Researcher: A phenylalanine stands out among the arginines and lysines on one helix of our target, the ribonuclease P protein component from Thermodesulfitimonas autotrophica.

The target sequence is: MILAARGRRGAWNLTRLSEQEFARVFRKGKRATAGAVVVYRAANGGIGPRVGVAVSRKVGKAVRRNRIRRLLREAFRCNPDWFETGYDYVLLARETAAGEGYQDIARQVREALRRLT

The binder is a nanobody, numbered sequentially along its chain, and starts as: QVQLQESGGGLVQAGGSLRLSCAASGRTFLISAIGWFRQAPGKEREFVAAIDWSDGSTKYVDSVKGRFTISRDNSKNTVYLEMNSLKPEDTAVYYCGAIDIGGFFSDDEKDYDYWGQGTQVTVSS

Computed backbone of the complex, before any changes:
């Protein structure tokens, strides 16, 4: 039973992948890069999109990485229609994401997603 | 939290062969690439070969092309360096390194996030 498929604004239901789900997306998923953002996706056999976020340690210390994680989560929260049903995604920020703002991060997420299809 | 352990080093005569292993453990899903580097006495660490964890793409330093082969066995989380036609100049401590998820394979040691302890290879003439 997939309890995480509830509602577009139900971020607490959809904001995290388990470690096994991350590993599956990294191992079996396709990836594309735009600027400082790498997007992986893999079919999940389920209903809704699930989106996890990751930030390279090379971005900086925990405070800086947490800021970038929030920007990546916000890109999904503000733009759920960019993500197809039936897929798990990982949005990953590389070291060059340090210092970038929301608009640049969201643009790069969108472009990387377009390159996957 | 990735740990790397090299093995397979030793003493071999020139013209001989060795196979090095780099066994990865811990959160191995965090690995995007593995590379081999070597350091001879009195020299800086130099790139030998690298392999992308997902698509298997490889890169070699020119001095080992045609003699060394890097490969992976994802079922064992292990990368191998098959070294043939060994020369005294190949004598060094060989290190494996791993690049964290989100990176691309590289010939620059600064791009590697995790390192093994090294294994000695000695090629006698």
């Amino acid at each position: 039973m997939i309890l995480a498929a509830r509602g577009r604004r139900g971020a607490w239901n959809l904001t995290r992948l388990s470690e096994q789900e991350f590993a599956r997306v990294f191992r079996k998923g396709k990836r594309a890069t735009a600027g400082a953002v790498v997007v992986y996706r893999a079919a999940n056999g389920g209903i809704g999109p699930r989106v996890g976020v990751a930030v390279s340690r090379k971005v900086g210390k925990a405070v800086r990485r947490n800021r970038i994680r929030r920007l990546l989560r916000e890109a999904f929260r503000c733009n759920p229609d960019w993500f197809e049903t039936g897929y798990d995604y990982v949005l990953l920020a590389r070291e060059t994401a340090a210092g970038e703002g929301y608009q640049d991060i969201a643009r790069q997420v969108r472009e990387a997603l377009r390159r996957l299809t | 939290q990735v740990q790397l352990q090299e093995s397979g080093g030793g003493l071999v005569q020139a013209g001989g062969s060795l196979r090095l292993s780099c066994a990865a453990s811990g959160r191995t899903f965090l690995i995007s690439a593995i590379g081999w580097f070597r350091q001879a006495p009195g020299k800086e660490r130099e790139f030998v070969a690298a392999i992308d964890w997902s698509d298997g793409s490889t890169k070699y330093v020119d001095s080992v092309k045609g003699r060394f082969t890097i490969s992976r066995d994802n079922s064992k989380n292990t990368v191998y360096l098959e070294m043939n036609s060994l020369k005294p100049e190949d004598t060094a401590v060989y290190y494996c390194g791993a690049i964290d998820i989100g990176g691309f394979f590289s010939d620059d040691e600064k791009d590697y996030d995790y390192w093994g302890q090294g294994t000695q290879v000695t090629v006698s003439s």

Modeller: Every structure and binding outcome here is a computed prediction, not a measurement. The starting nanobody has no reliable placement on the target.

Researcher: What does I101A, in the binder's CDR3, do to the strength of the complex?

Modeller: Nothing notable is predicted. The binder's placement stays uncertain with the smaller side chain, so there are no contacts to compare. We keep the starting design.

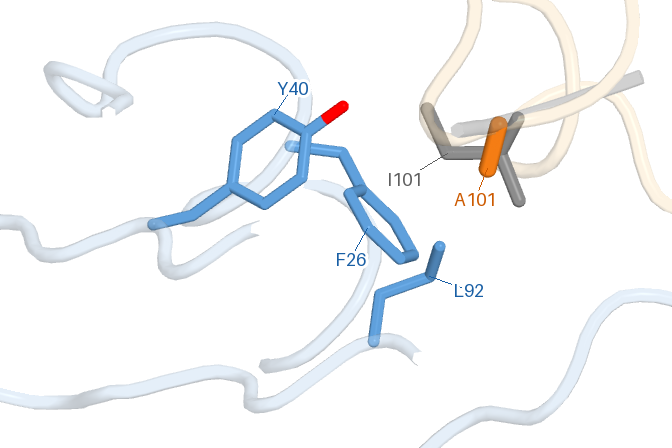
I101A is shown with target F26, Y40 and L92, with the old side chain gray, the new one orange and target residues blue. These views use one predicted model apiece and draw its polar contacts as dashes; the text follows the consensus of the predictions, so the two can differ.

Researcher: With R27L in CDR1 and S54E in CDR2, does the binder gain or lose affinity?

Modeller: It loses predicted affinity. Both replacements make the binder more negative, but neither design docks reliably enough to explain the loss. Both replacements are dropped.

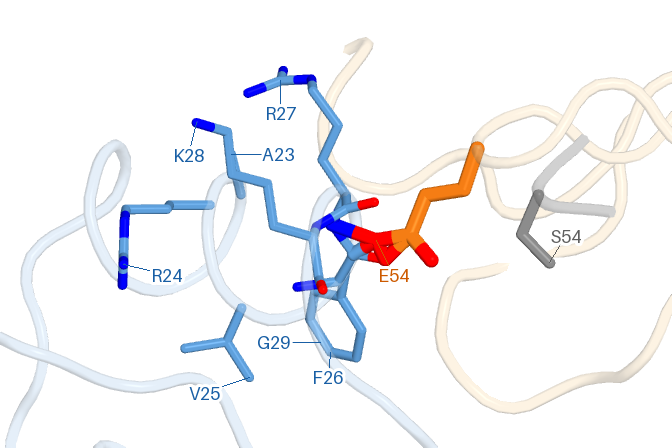
S54E is shown with the target stretch from A23 to G29.

Researcher: Does D100E, in CDR3, disrupt association with the target?

Modeller: No, predicted association improves, making this the best design so far. The binder now has a credible placement, although E100 makes no consistent target contact in it. Glutamate keeps the charge and adds reach, which may suit this basic surface.

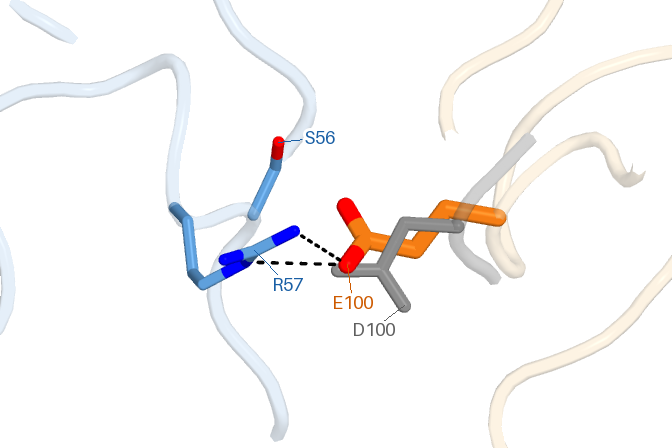
D100E is shown with target S56 and R57.

Researcher: What does adding I101V do to the strength of the complex?

Modeller: It is predicted to strengthen it, and is carried forward. Isoleucine and valine both rest against target F26 and L92. The shorter branched side chain may fit that hydrophobic patch more comfortably, though the unchanged partners cannot confirm it.

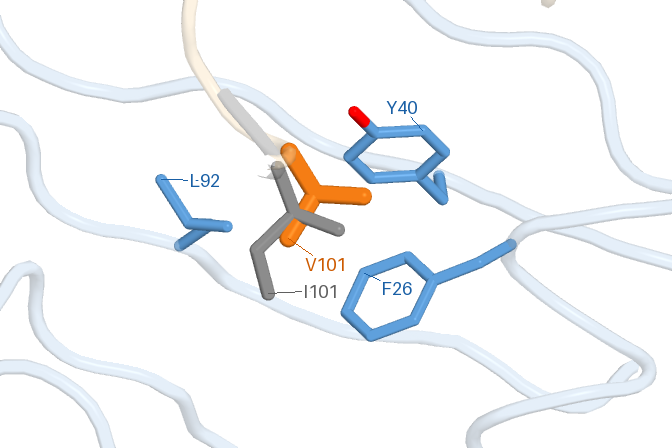
I101V is shown with target F26, Y40 and L92.

Researcher: Does F29L, in CDR1, gain or lose affinity against the best design so far?

Modeller: It loses a great deal of predicted affinity, so F29 stays. The ring lies against target helix residues E19, A23 and F26, and with leucine the binder no longer docks reliably. A broad aromatic face seems to provide something that hydrophobicity alone does not.

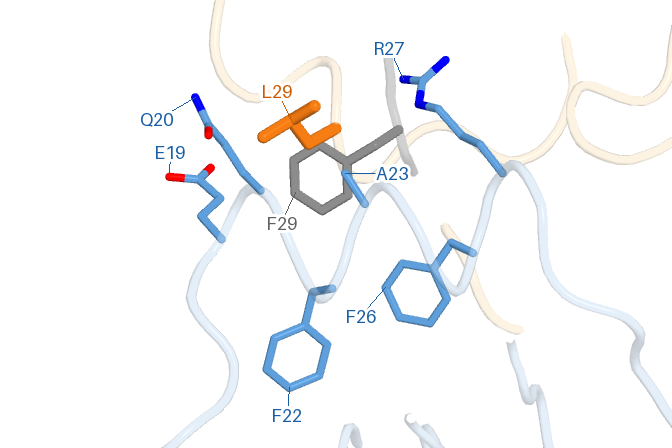
F29L is shown with target E19, F22, A23 and F26.

Researcher: Does F104L, in CDR3, disrupt association?

Modeller: No, modelled association is about the same, and the replacement is not kept. Phenylalanine leans on target R31, whereas leucine only grazes target R94, and binder G103 loses its backbone hydrogen bond to R31. Those contacts appear dispensable in this design.

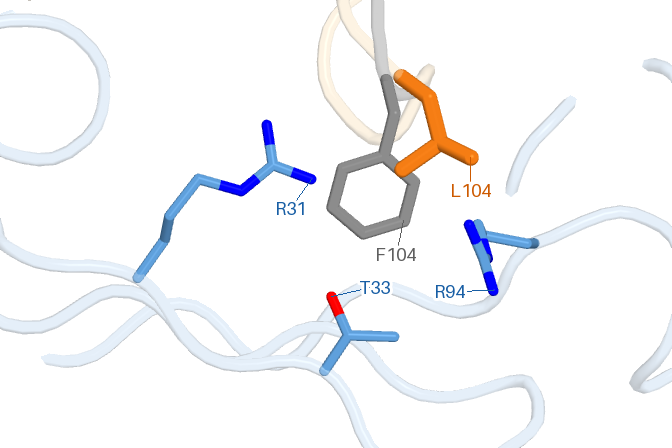
F104L is shown with target R31, T33 and R94.

Researcher: What do S32Q in CDR1 and S54N in CDR2 do to the complex?

Modeller: They strengthen it in the prediction, and both are kept. Binder S32 only brushes target R31, while Q32 hydrogen-bonds to R31 and Y40. Binder S54 has no regular partner, while N54 hydrogen-bonds to the target backbone at F26, R27 and G29, where the helix ends. The longer amides probably reach groups that serine cannot, though their contributions are not separable.

Elsewhere, binder W53 settles against target R27, the G102 backbone bonds to target R94, and F104 shifts from target R31 to R94.

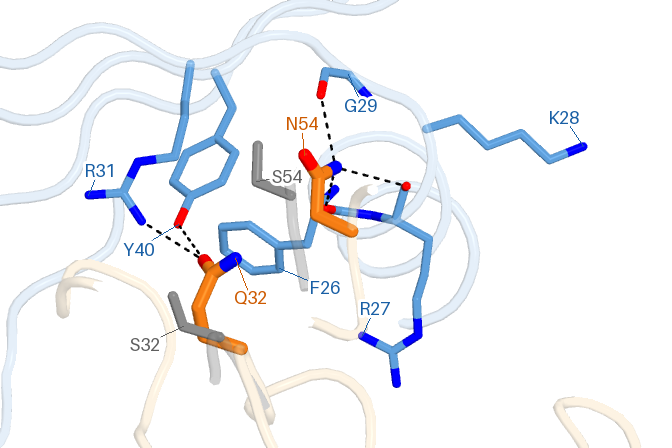
S54N and S32Q are shown with target F26, R27, G29, R31 and Y40.

Researcher: Does the design with T28D in CDR1 and G103K in CDR3 gain or lose affinity?

Modeller: Predicted affinity falls sharply, and neither is kept. Binder position 28 retains its backbone hydrogen bond to target R27, but K103 loses glycine's backbone bond to target R31. Binder F29 also loses target F22, and G102 its bond to target Y40, although D52 gains a salt bridge with target R31. Lysine may be too bulky and positive here, but T28D could share the blame.

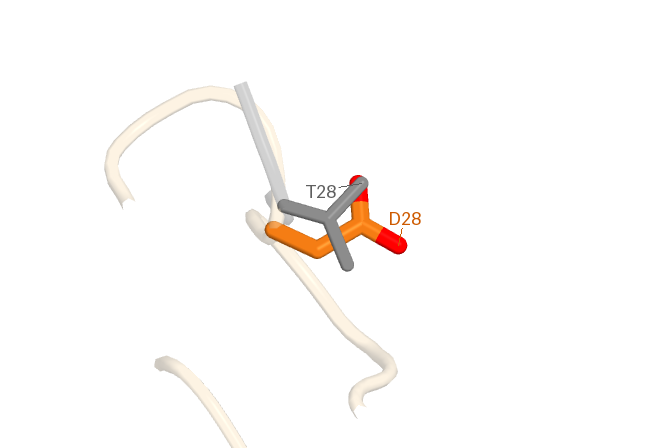
T28D is shown with the old binder laid onto the new pose and no target residue near enough to draw.

Researcher: Does D113W, in CDR3, disrupt association?

Modeller: Yes, predicted association weakens, so D113 stays. Its salt bridge with target K58 gives way to tryptophan lying against R57 and K58. Binder N54 also loses its bond to target G29, while framework R72 moves away from the like-charged target R27. Charge pairing seems worth more here than added bulk.

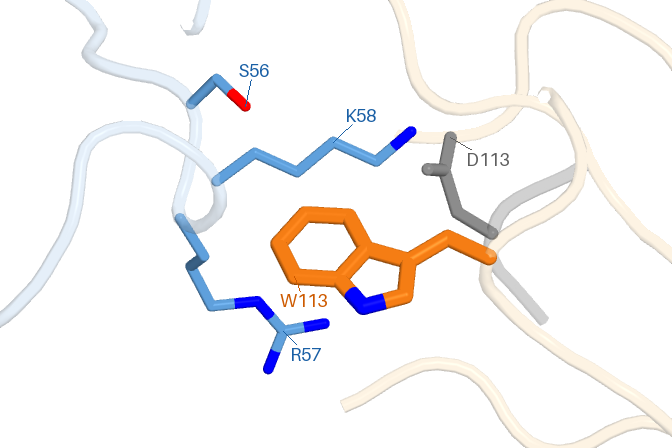
D113W is shown with target S56, R57 and K58.

Researcher: What do W53Y in CDR2 and F105L in CDR3 do to the strength of the complex?

Modeller: They are predicted to strengthen it greatly, giving a new best design so far. Tyrosine rests on target R27 as tryptophan does, and neither residue at binder position 105 consistently touches the target. The gains appear next door, where binder D52 forms a salt bridge with target R31 and F104 regains its contact with that arginine. The loops may settle better, but neither replacement can be credited alone.

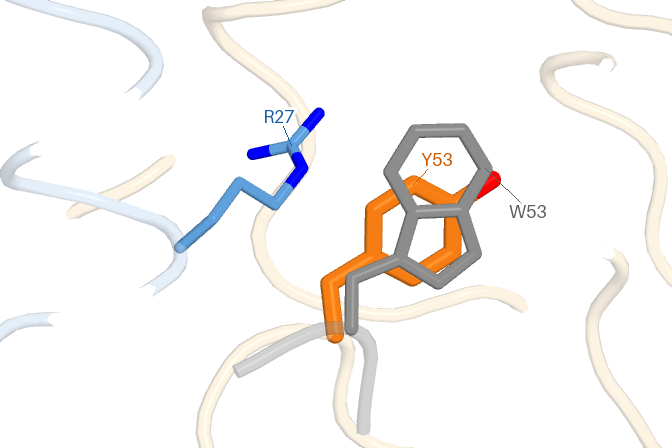
W53Y is shown with target R27.

Researcher: Does Y114Q, in CDR3, gain or lose affinity?

Modeller: Neither; computed affinity is conserved. Tyrosine lies against target R57 and glutamine finds no lasting partner, so that contact seems to contribute little. The best design so far keeps Y114.

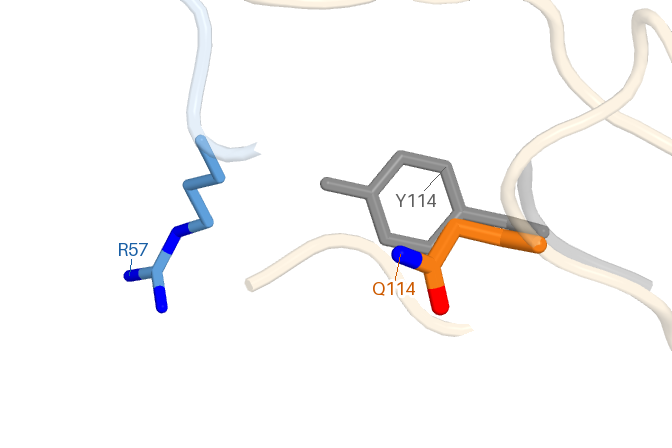
Y114Q is shown with target R57.

Researcher: Do N54Y in CDR2 and G103N in CDR3 disrupt association?

Modeller: Yes, severely in the prediction, and both are dropped. Y54 keeps the bond to the target backbone at G29 but loses those at F26 and R27, while N103 retains the backbone bond to target R31. Binder Q32 also loses target Y40, D52 its salt bridge, and F104 its contact with target T33. Tyrosine may fit the helix end poorly, or a side chain at 103 may strain the loop.

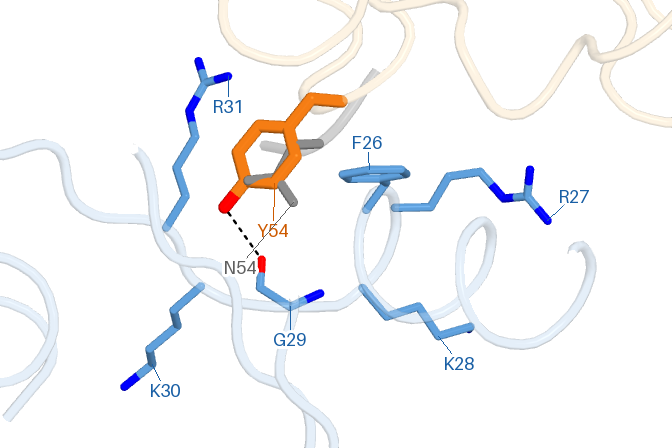
N54Y is shown with the target stretch from F26 to R31.

Researcher: What does E100Y, in CDR3, do to the complex?

Modeller: It weakens the modelled complex, so E100 stays. In the best design so far, this glutamate forms a salt bridge with target R57. Tyrosine makes no stable contact, and binder F104 slips off target T33. Given the earlier result with aspartate, both negative charge and reach probably matter.

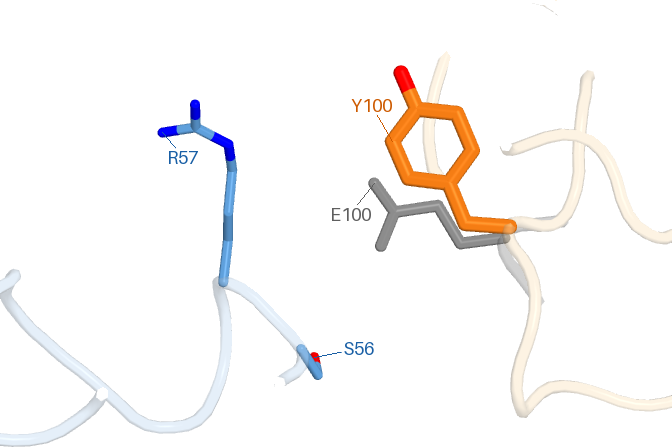
E100Y is shown with target S56 and R57.

Researcher: With F29S in CDR1 and F104V in CDR3, is affinity gained or lost?

Modeller: Much predicted affinity is lost, and both rings stay. Binder F29 covers target E19, F22, A23 and F26, whereas serine only hydrogen-bonds to E19 and touches A23. Binder F104 spans target R31, T33 and R94, whereas valine scarcely reaches R31. That arginine gains a backbone bond from binder G102 but loses its salt bridge with D52. The earlier leucine designs suggest that position 29 matters more, though this pair cannot establish it.

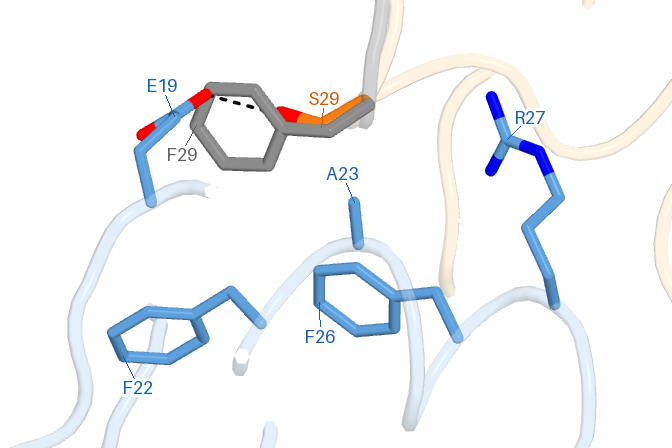
F29S is shown with target E19, F22, A23, F26 and R27.

Researcher: Do E100Y and G103K together disrupt association?

Modeller: Yes, predicted association suffers greatly, and neither is kept. The salt bridge to target R57 and the backbone bond to target R31 both vanish. Binder F29, Q32 and N54 lose interactions with target F26, R31 and R27 respectively, despite new packing of binder L30, N54 and F104 against target F26, R31 and V38. The loss exceeds that from E100Y alone, suggesting that lysine adds its own harm.

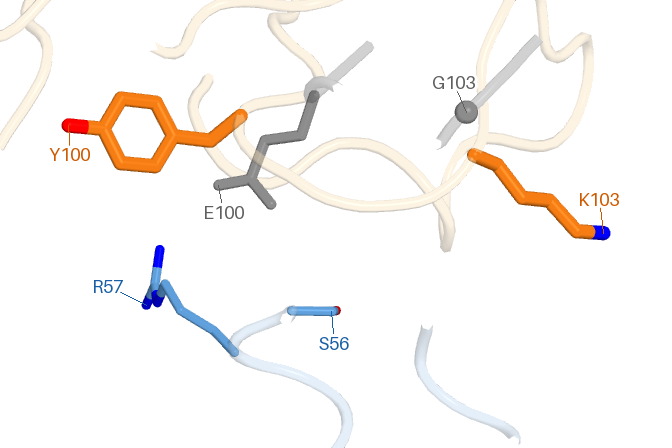
G103K and E100Y are shown with target S56 and R57.

Researcher: What do F29E and Q32L, both in CDR1, do to the strength of the complex?

Modeller: They are predicted to weaken it greatly, and are dropped. E29 still touches target A23 but gives up the ring's other packing and brings a negative charge near target E19. Leucine cannot make glutamine's hydrogen bonds and only skims target R31 and Y40. Backbone bonds from binder I31, G102 and G103 to target R27, Y40 and R31 also disappear. Either replacement could be costly.

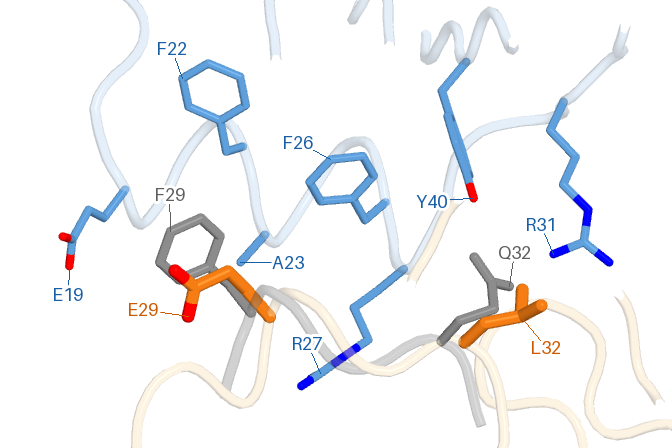
F29E and Q32L are shown with target E19, A23, F26, R31 and Y40.

Researcher: Which design is best overall?

Modeller: The one carrying S32Q, W53Y, S54N, D100E, I101V and F105L. It has a confidently modelled interface and is predicted to bind far better than the start.

Its sequence is: QVQLQESGGGLVQAGGSLRLSCAASGRTFLIQAIGWFRQAPGKEREFVAAIDYNDGSTKYVDSVKGRFTISRDNSKNTVYLEMNSLKPEDTAVYYCGAIEVGGFLSDDEKDYDYWGQGTQVTVSS

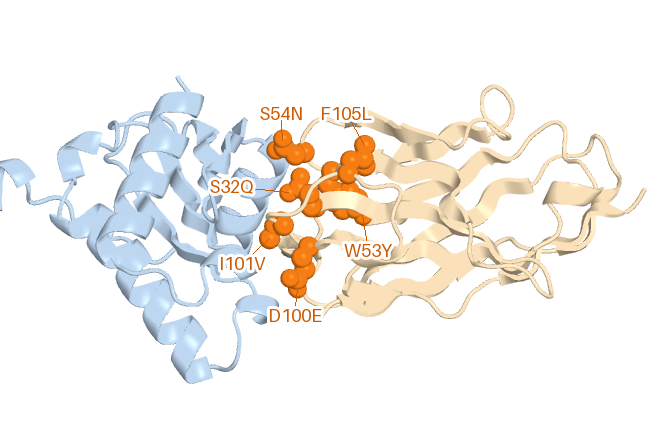
The final complex is shown with the target pale blue, the binder pale orange and side chains that differ from the start as orange spheres.

Researcher: What does this target want from a binder?

Modeller: The predictions favor hydrophobic cover for target F26, with an aromatic ring at binder position 29 and a compact valine at 101. Around that, they favor amides at 32 and 54, bonding to target R31 and Y40 and to the backbone at the helix end. Binder acids D52, E100 and D113 pair with target R31, R57 and K58.

They also favor binder Y53 and L105 as a pair, and glycine at 103, where the CDR3 backbone bonds to the target. Binder positions 104 and 114 each tolerate the lone replacement tried there. The things to avoid are losing the ring at 29, trading the acids at 100 or 113 for aromatics, putting lysine at 103, and probably giving up either amide.